Client: The target is a GNAT family acetyltransferase from Microvirga, possibly just one domain of it.

Target sequence: MMIEIGVLEPHETNTAVALWRKVNLTRPWNDPYADIELALKTPLSTVLVGRLNGGVVATAMIGSDGHRAWVYYLGIDPSIQGQGLGRKMMEACEAWASERDVRKIQLMVRNDNLSVREFYKSLGYDLSEVVVLSRWLDDNSKELERRALADRR

Starting binder, a 70-residue minibinder: EEIVKFKHPFLDPKKEELAKEYAESKNPSKEAKELAEKLAKRYIKRLSPDDSFEIEYKNGAVILIFRKKR

A model of the two together, with the target as the first chain:
Amino acid sequence: MMIEIGVLEPHETNTAVALWRKVNLTRPWNDPYADIELALKTPLSTVLVGRLNGGVVATAMIGSDGHRAWVYYLGIDPSIQGQGLGRKMMEACEAWASERDVRKIQLMVRNDNLSVREFYKSLGYDLSEVVVLSRWLDDNSKELERRALADRR
Amino acid sequence: EEIVKFKHPFLDPKKEELAKEYAESKNPSKEAKELAEKLAKRYIKRLSPDDSFEIEYKNGAVILIFRKKR
Repeated sequence: MMIEIGVLEPHETNTAVALWRKVNLTRPWNDPYADIELALKTPLSTVLVGRLNGGVVATAMIGSDGHRAWVYYLGIDPSIQGQGLGRKMMEACEAWASERDVRKIQLMVRNDNLSVREFYKSLGYDLSEVVVLSRWLDDNSKELERRALADRR
Repeated sequence: EEIVKFKHPFLDPKKEELAKEYAESKNPSKEAKELAEKLAKRYIKRLSPDDSFEIEYKNGAVILIFRKKR
């Protein structure tokens, strides 16, 4: 079995987005294609993929805000789960951040996603005793989120 | 045998040159050896005695290759 981890190539974008939909990482208020484009062209961010025999089976978006590194869109194809690929993707993110002299890597997990919280705990990640406060800077995204949350009731 | 390859995302070209030296030289410098060790530790914190790593320079990229026996 050969796993290769490196930067997403443009021709792999559709496969990455399909993976995100498959594992419920997409949201109505985020355009995944726009998110990939921005991450790849922004100097302090990128999208990493894990490839099994040349086919994309994992992703992680890694970036730095000049202070901390942040991971978004960590996705592992269910057909290959249980083989440590999530750990390998996070090792690659940590190496990316370390090369840029970032001393702390962070991510956000929904409170009710206990399995993902346990995954990161198993990698040595600590729960931070903070809350995240946010504000939409555009009315359309605010409305899309409001509608999506109301429909889930 | 599991083979895991990481294309390292160098920022500092001097580090990239040292990694290339390690990959290609028969007798790499002390600095190249020290860089290679640091890079390996950043990707795989623990290797068993039966595991190995090497650095390859191919197609303009430095690739760390870890071979893990199961």

How does it sit?

Consultant: Its first strand pairs with the target's M1, I3 and I5 through backbone hydrogen bonds. The following loop meets target W96, E99 and R100, and its second helix rests on the helix carrying target A92 and A95. All structures and outcomes here are computed, not measured.

Client: Binder L11 packs against target E99 and R100, while R46 has no steady contact. How does L11A+R46H affect the favourability of binding?

Consultant: It is predicted to go up, so this mutant becomes the baseline. A11 keeps the backbone hydrogen bond to target E99, H46 stays clear, and binder K7 gains a salt bridge to target E4. Leucine's bulk seems unnecessary, though neither substitution can claim the gain alone.

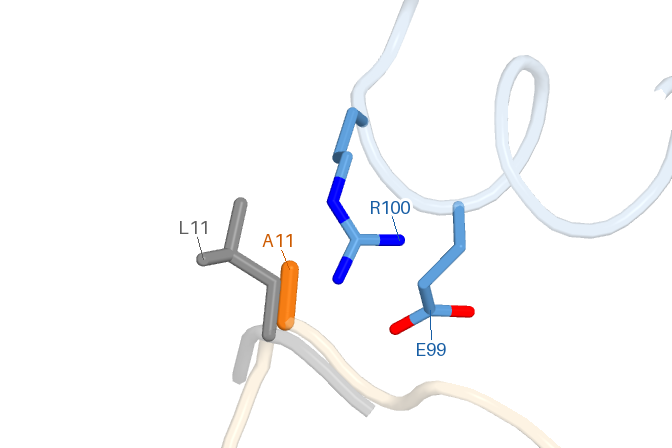
L11A beside target E99 and R100, with the old side chain gray, the new one orange and target residues blue. Dashes in these pictures mark polar contacts in a single prediction; some don't hold up in repeat predictions, and the text doesn't count them.

Client: D12's backbone bonds to target E99, and Y43 lies on target A95. How well does D12H+Y43R bind?

Consultant: Probably far less well. H12 bonds to that glutamate's backbone and R43 still meets the alanine, but binder K7 loses its salt bridge. A charged side chain may suit this small nonpolar patch poorly.

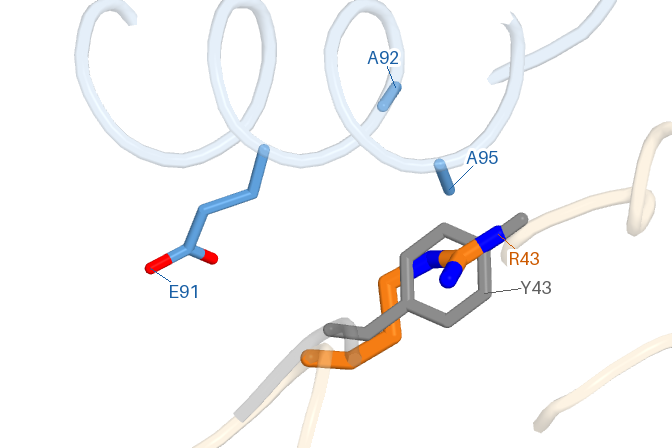
Y43R with target E91, A92 and A95.

Client: F10 grazes target E99 and R100. Does F10L+Y43F, again replacing the tyrosine on target A95, undermine the baseline?

Consultant: Yes, the prediction is weaker binding. F43 keeps its contact, but binder H8 loses its hydrogen bond to target E99, and P9 leaves target W96. New salt bridges to target E99 apparently don't compensate.

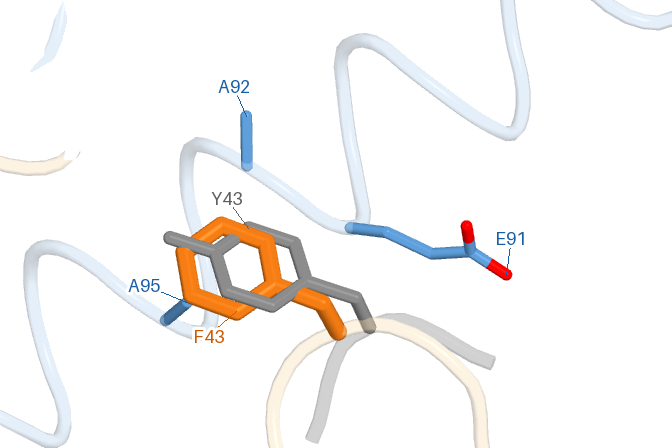
Y43F with target E91, A92 and A95.

Client: Is F10R alone worth it, at that lightly touching position?

Consultant: Probably not; predicted binding falls sharply. R10 only brushes target R100, and hydrogen bonds from binder H8 and P9 disappear. The phenylalanine may help shape the loop.

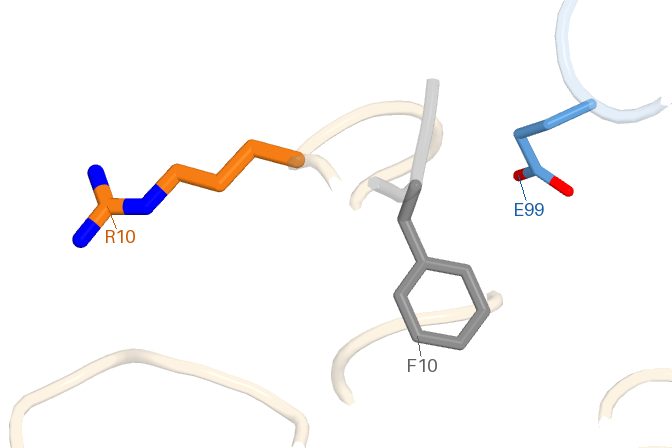
F10R beside target E99.

Client: P9 packs on target W96, and its backbone bonds to target R100. Does P9Y bring stronger binding?

Consultant: Yes, stronger binding is predicted, and it joins the baseline. Y9 keeps both contacts, adds packing on target G6 and V7, and hydrogen-bonds to that valine's backbone. It seems to bridge the target's strand and helix.

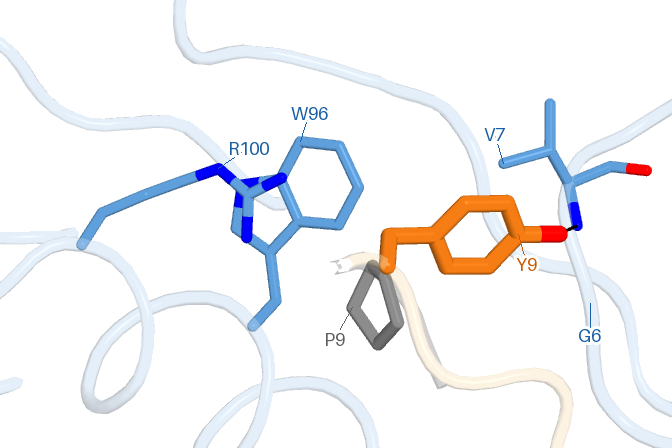
P9Y among target G6, V7, W96 and R100.

Client: V4 packs on target I3 and K88; A11 touches target E99 and bonds to it through the backbone. Your verdict on V4K+A11S: tighter, looser or the same?

Consultant: Much looser in the prediction, with no reliable pose from which to read contacts. Lysine beside target K88 could be repelled, but the serine may also matter.

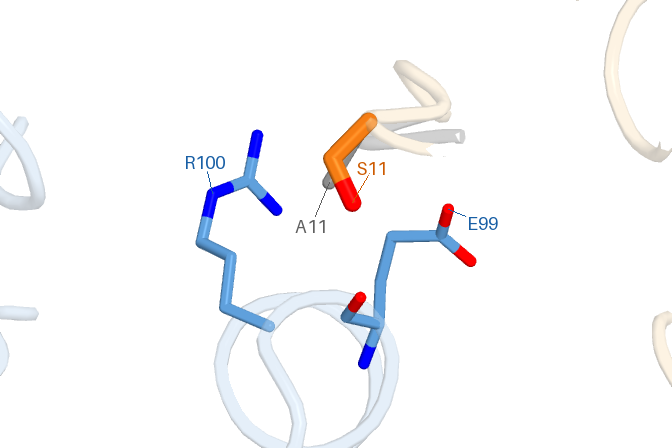
A11S laid onto the earlier design's pose, beside target E99 and R100.

Client: E2 packs on target M1 and forms a salt bridge with target K88; K30 has no steady contact. What does E2I+K30P do to the favourability of binding?

Consultant: The computed favourability rises, and both substitutions enter the baseline. I2 keeps the packing without the salt bridge, and P30 stays off the target. The contacts don't explain the gain.

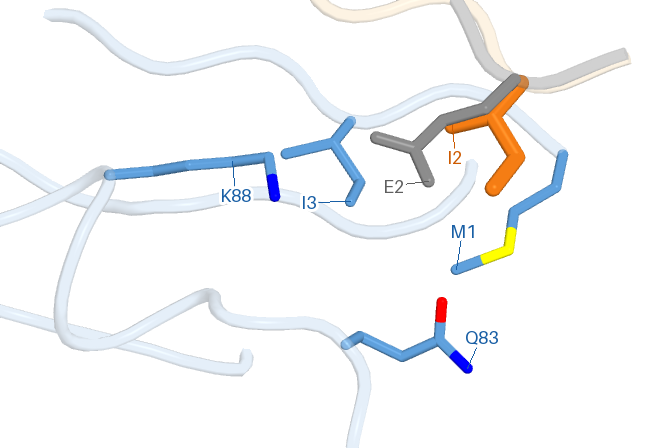
E2I with target M1, I3, Q83 and K88.

Client: K7 pairs with target I5, backbone to backbone. How well does K7Y bind?

Consultant: Probably about as well as before, so the baseline stands. Y7 keeps the pairing and adds packing on target E4 and G6, with no evident benefit.

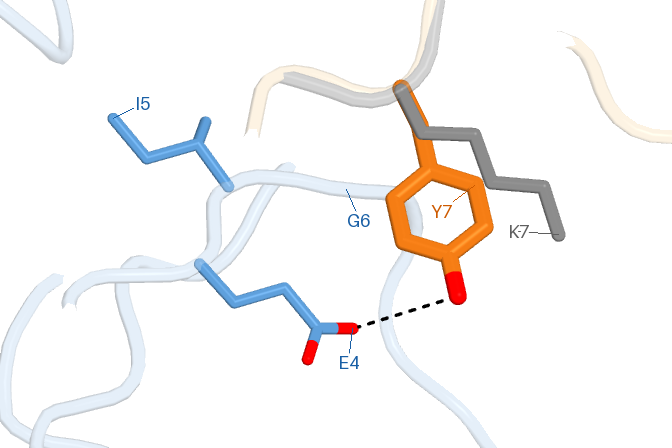
K7Y with target E4, I5 and G6.

Client: Y9 spans target G6, V7, W96 and R100, and F10 now rests on target E99. Does Y9M+F10K undermine that?

Consultant: Yes, severely by prediction, and no trustworthy pose emerges. Losing both rings may unsettle the loop, though their shares can't be separated.

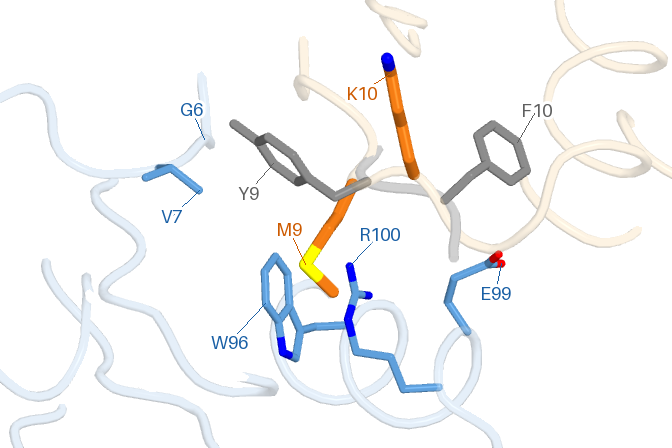
Y9M+F10K laid onto the earlier design's pose, with target G6, V7, W96, E99 and R100.

Client: R42 lies on target E94 and A95, forming a salt bridge with the glutamate. Is R42M worthwhile?

Consultant: Probably not; binding is expected to fall. M42 keeps only the alanine contact, and binder Y9 slips off target W96. The positive charge likely helps anchor this helix.

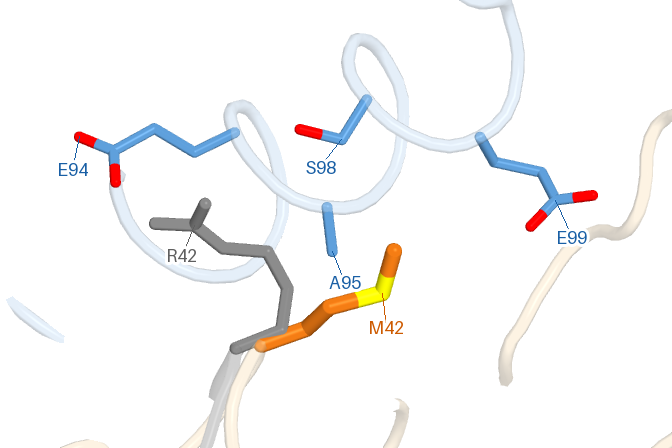
R42M with target E94, A95, S98 and E99.

Client: Y43 covers target A92 and A95. Does Y43L strengthen binding?

Consultant: No, modelled binding weakens greatly. L43 reaches only target A95. Alanines leave a shallow surface that tyrosine's long, flat side chain probably covers better.

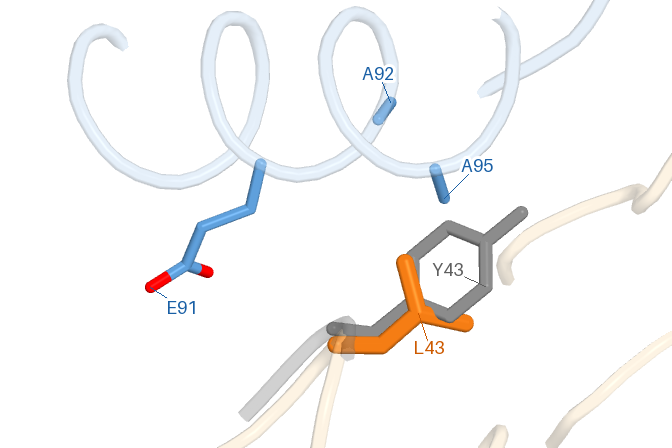
Y43L with target E91, A92 and A95.

Client: K5 packs on target M2 and E4, and its backbone pairs with target I3 and I5. Your verdict on K5H?

Consultant: Looser, as predicted. H5 keeps those contacts, though binder V4 loses its packing on target I3. A long, positive side chain may be the better neighbour for target E4.

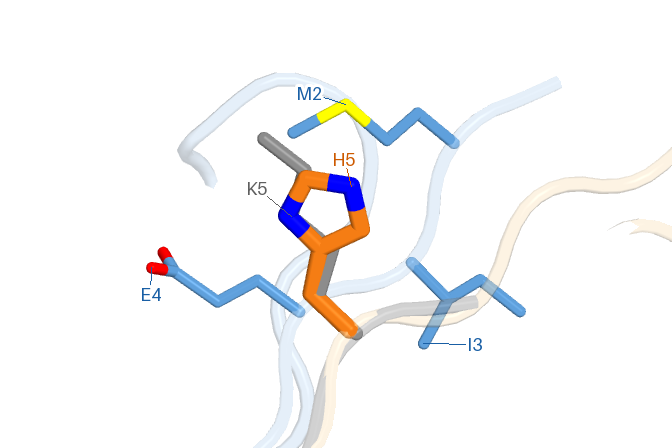
K5H with target M2, I3 and E4.

Client: I2 touches target M1, and K7 pairs with target I5. How does I2E+K7Y affect favourability?

Consultant: It is predicted to stay about level, leaving the baseline in place. E2 regains the salt bridge to target K88, and Y7 again packs on target E4 and G6. Since K7Y alone is neutral, position 2 seems to accept either residue. That hints at K30P behind the earlier gain, without isolating it.

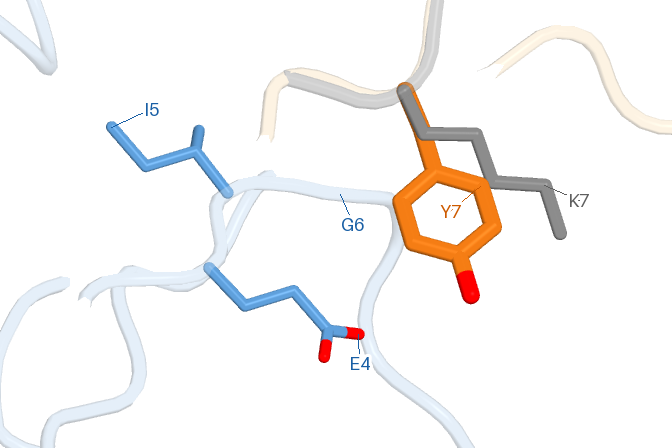
K7Y, from I2E+K7Y, with target E4, I5 and G6.

Client: K5 lies across target M2 and E4, and K15 just brushes target E99. How well does K5I+K15E bind?

Consultant: Probably much less well. Binder I5 keeps the strand contacts, but E15 brings a negative charge near target E99, which binder F10 and D12 no longer engage. Repulsion is plausible, as is a cost from losing the lysine at position 5.

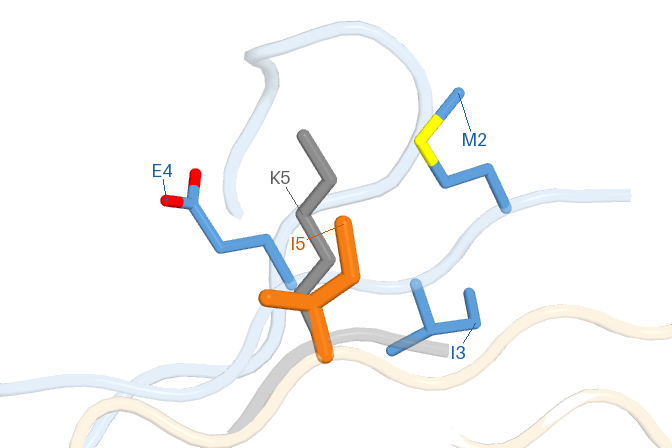
K5I with target M2, I3 and E4.

Client: Does K7V, at the residue paired with target I5, undermine the baseline?

Consultant: Yes, predicted binding drops. V7 in the binder keeps the pairing and touches target G6, but binder V4 loses target I3 and Y9 loses target W96. Since tyrosine is tolerated, the problem may be valine's short, branched shape rather than the lost charge.

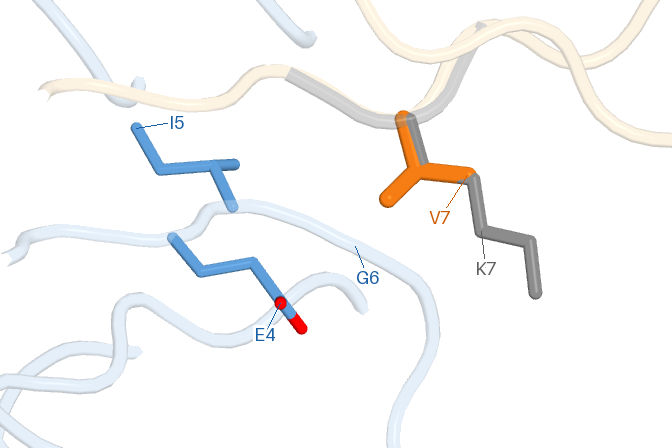
K7V with target E4, I5 and G6.

Client: Y9 packs on target G6, V7 and W96, and bonds to target V7 and R100. Is Y9F worth it?

Consultant: Probably not; a large loss is predicted. F9 retains only packing on target V7, and binder D12 loses its bond to target E99. Only the hydroxyl is removed, so its bond to the valine's backbone likely holds the ring, and the loop, in place.

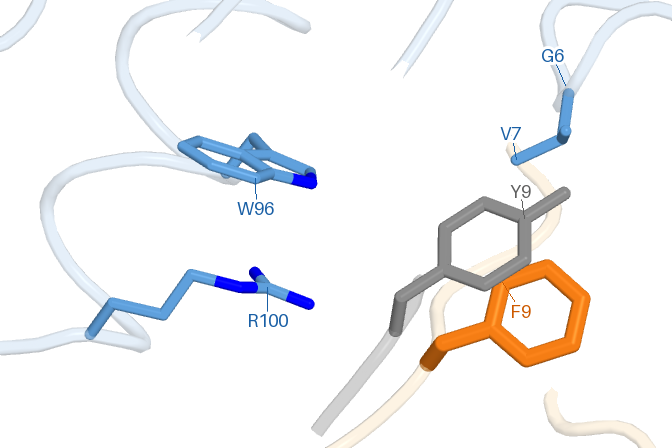
Y9F with target G6, V7, W96 and R100.

Client: Which design comes out best overall?

Consultant: The one carrying E2I+P9Y+L11A+K30P+R46H. It is predicted to bind far better than the start, with a confidently modelled interface.

Final sequence: EIIVKFKHYFADPKKEELAKEYAESKNPSPEAKELAEKLAKRYIKHLSPDDSFEIEYKNGAVILIFRKKR

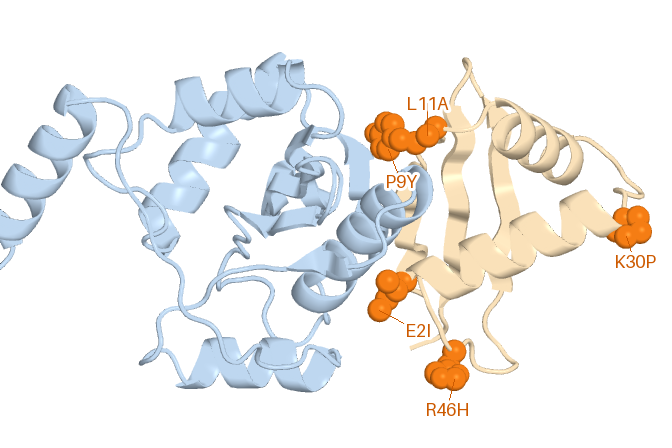
The final complex, with the target pale blue, the binder pale orange and side chains that differ from the start as orange spheres.

Client: So what does this target want from a binder?

Consultant: The predictions favor a strand whose positions 3, 5 and 7 pair with the target's first strand. They prefer lysine at 5 and lysine or tyrosine at 7, with nonpolar V4 and F6 retained beside target K88. Position 2 accepts isoleucine or glutamate.

In the loop, they favor tyrosine at 9, whose ring and hydroxyl both appear to count, and phenylalanine at 10. Alanine suffices at 11, where the backbone bonds to target E99, as it does at 12. On the helix, they favor arginine at 42 for target E94, and tyrosine at 43 over target A92 and A95.

They argue against removing the hydroxyl at 9 or the charge at 42, and against histidine at 5, valine at 7, arginine at 10 or leucine at 43. Like charges beside target K88 or E99 also look risky, although that evidence comes only from paired substitutions.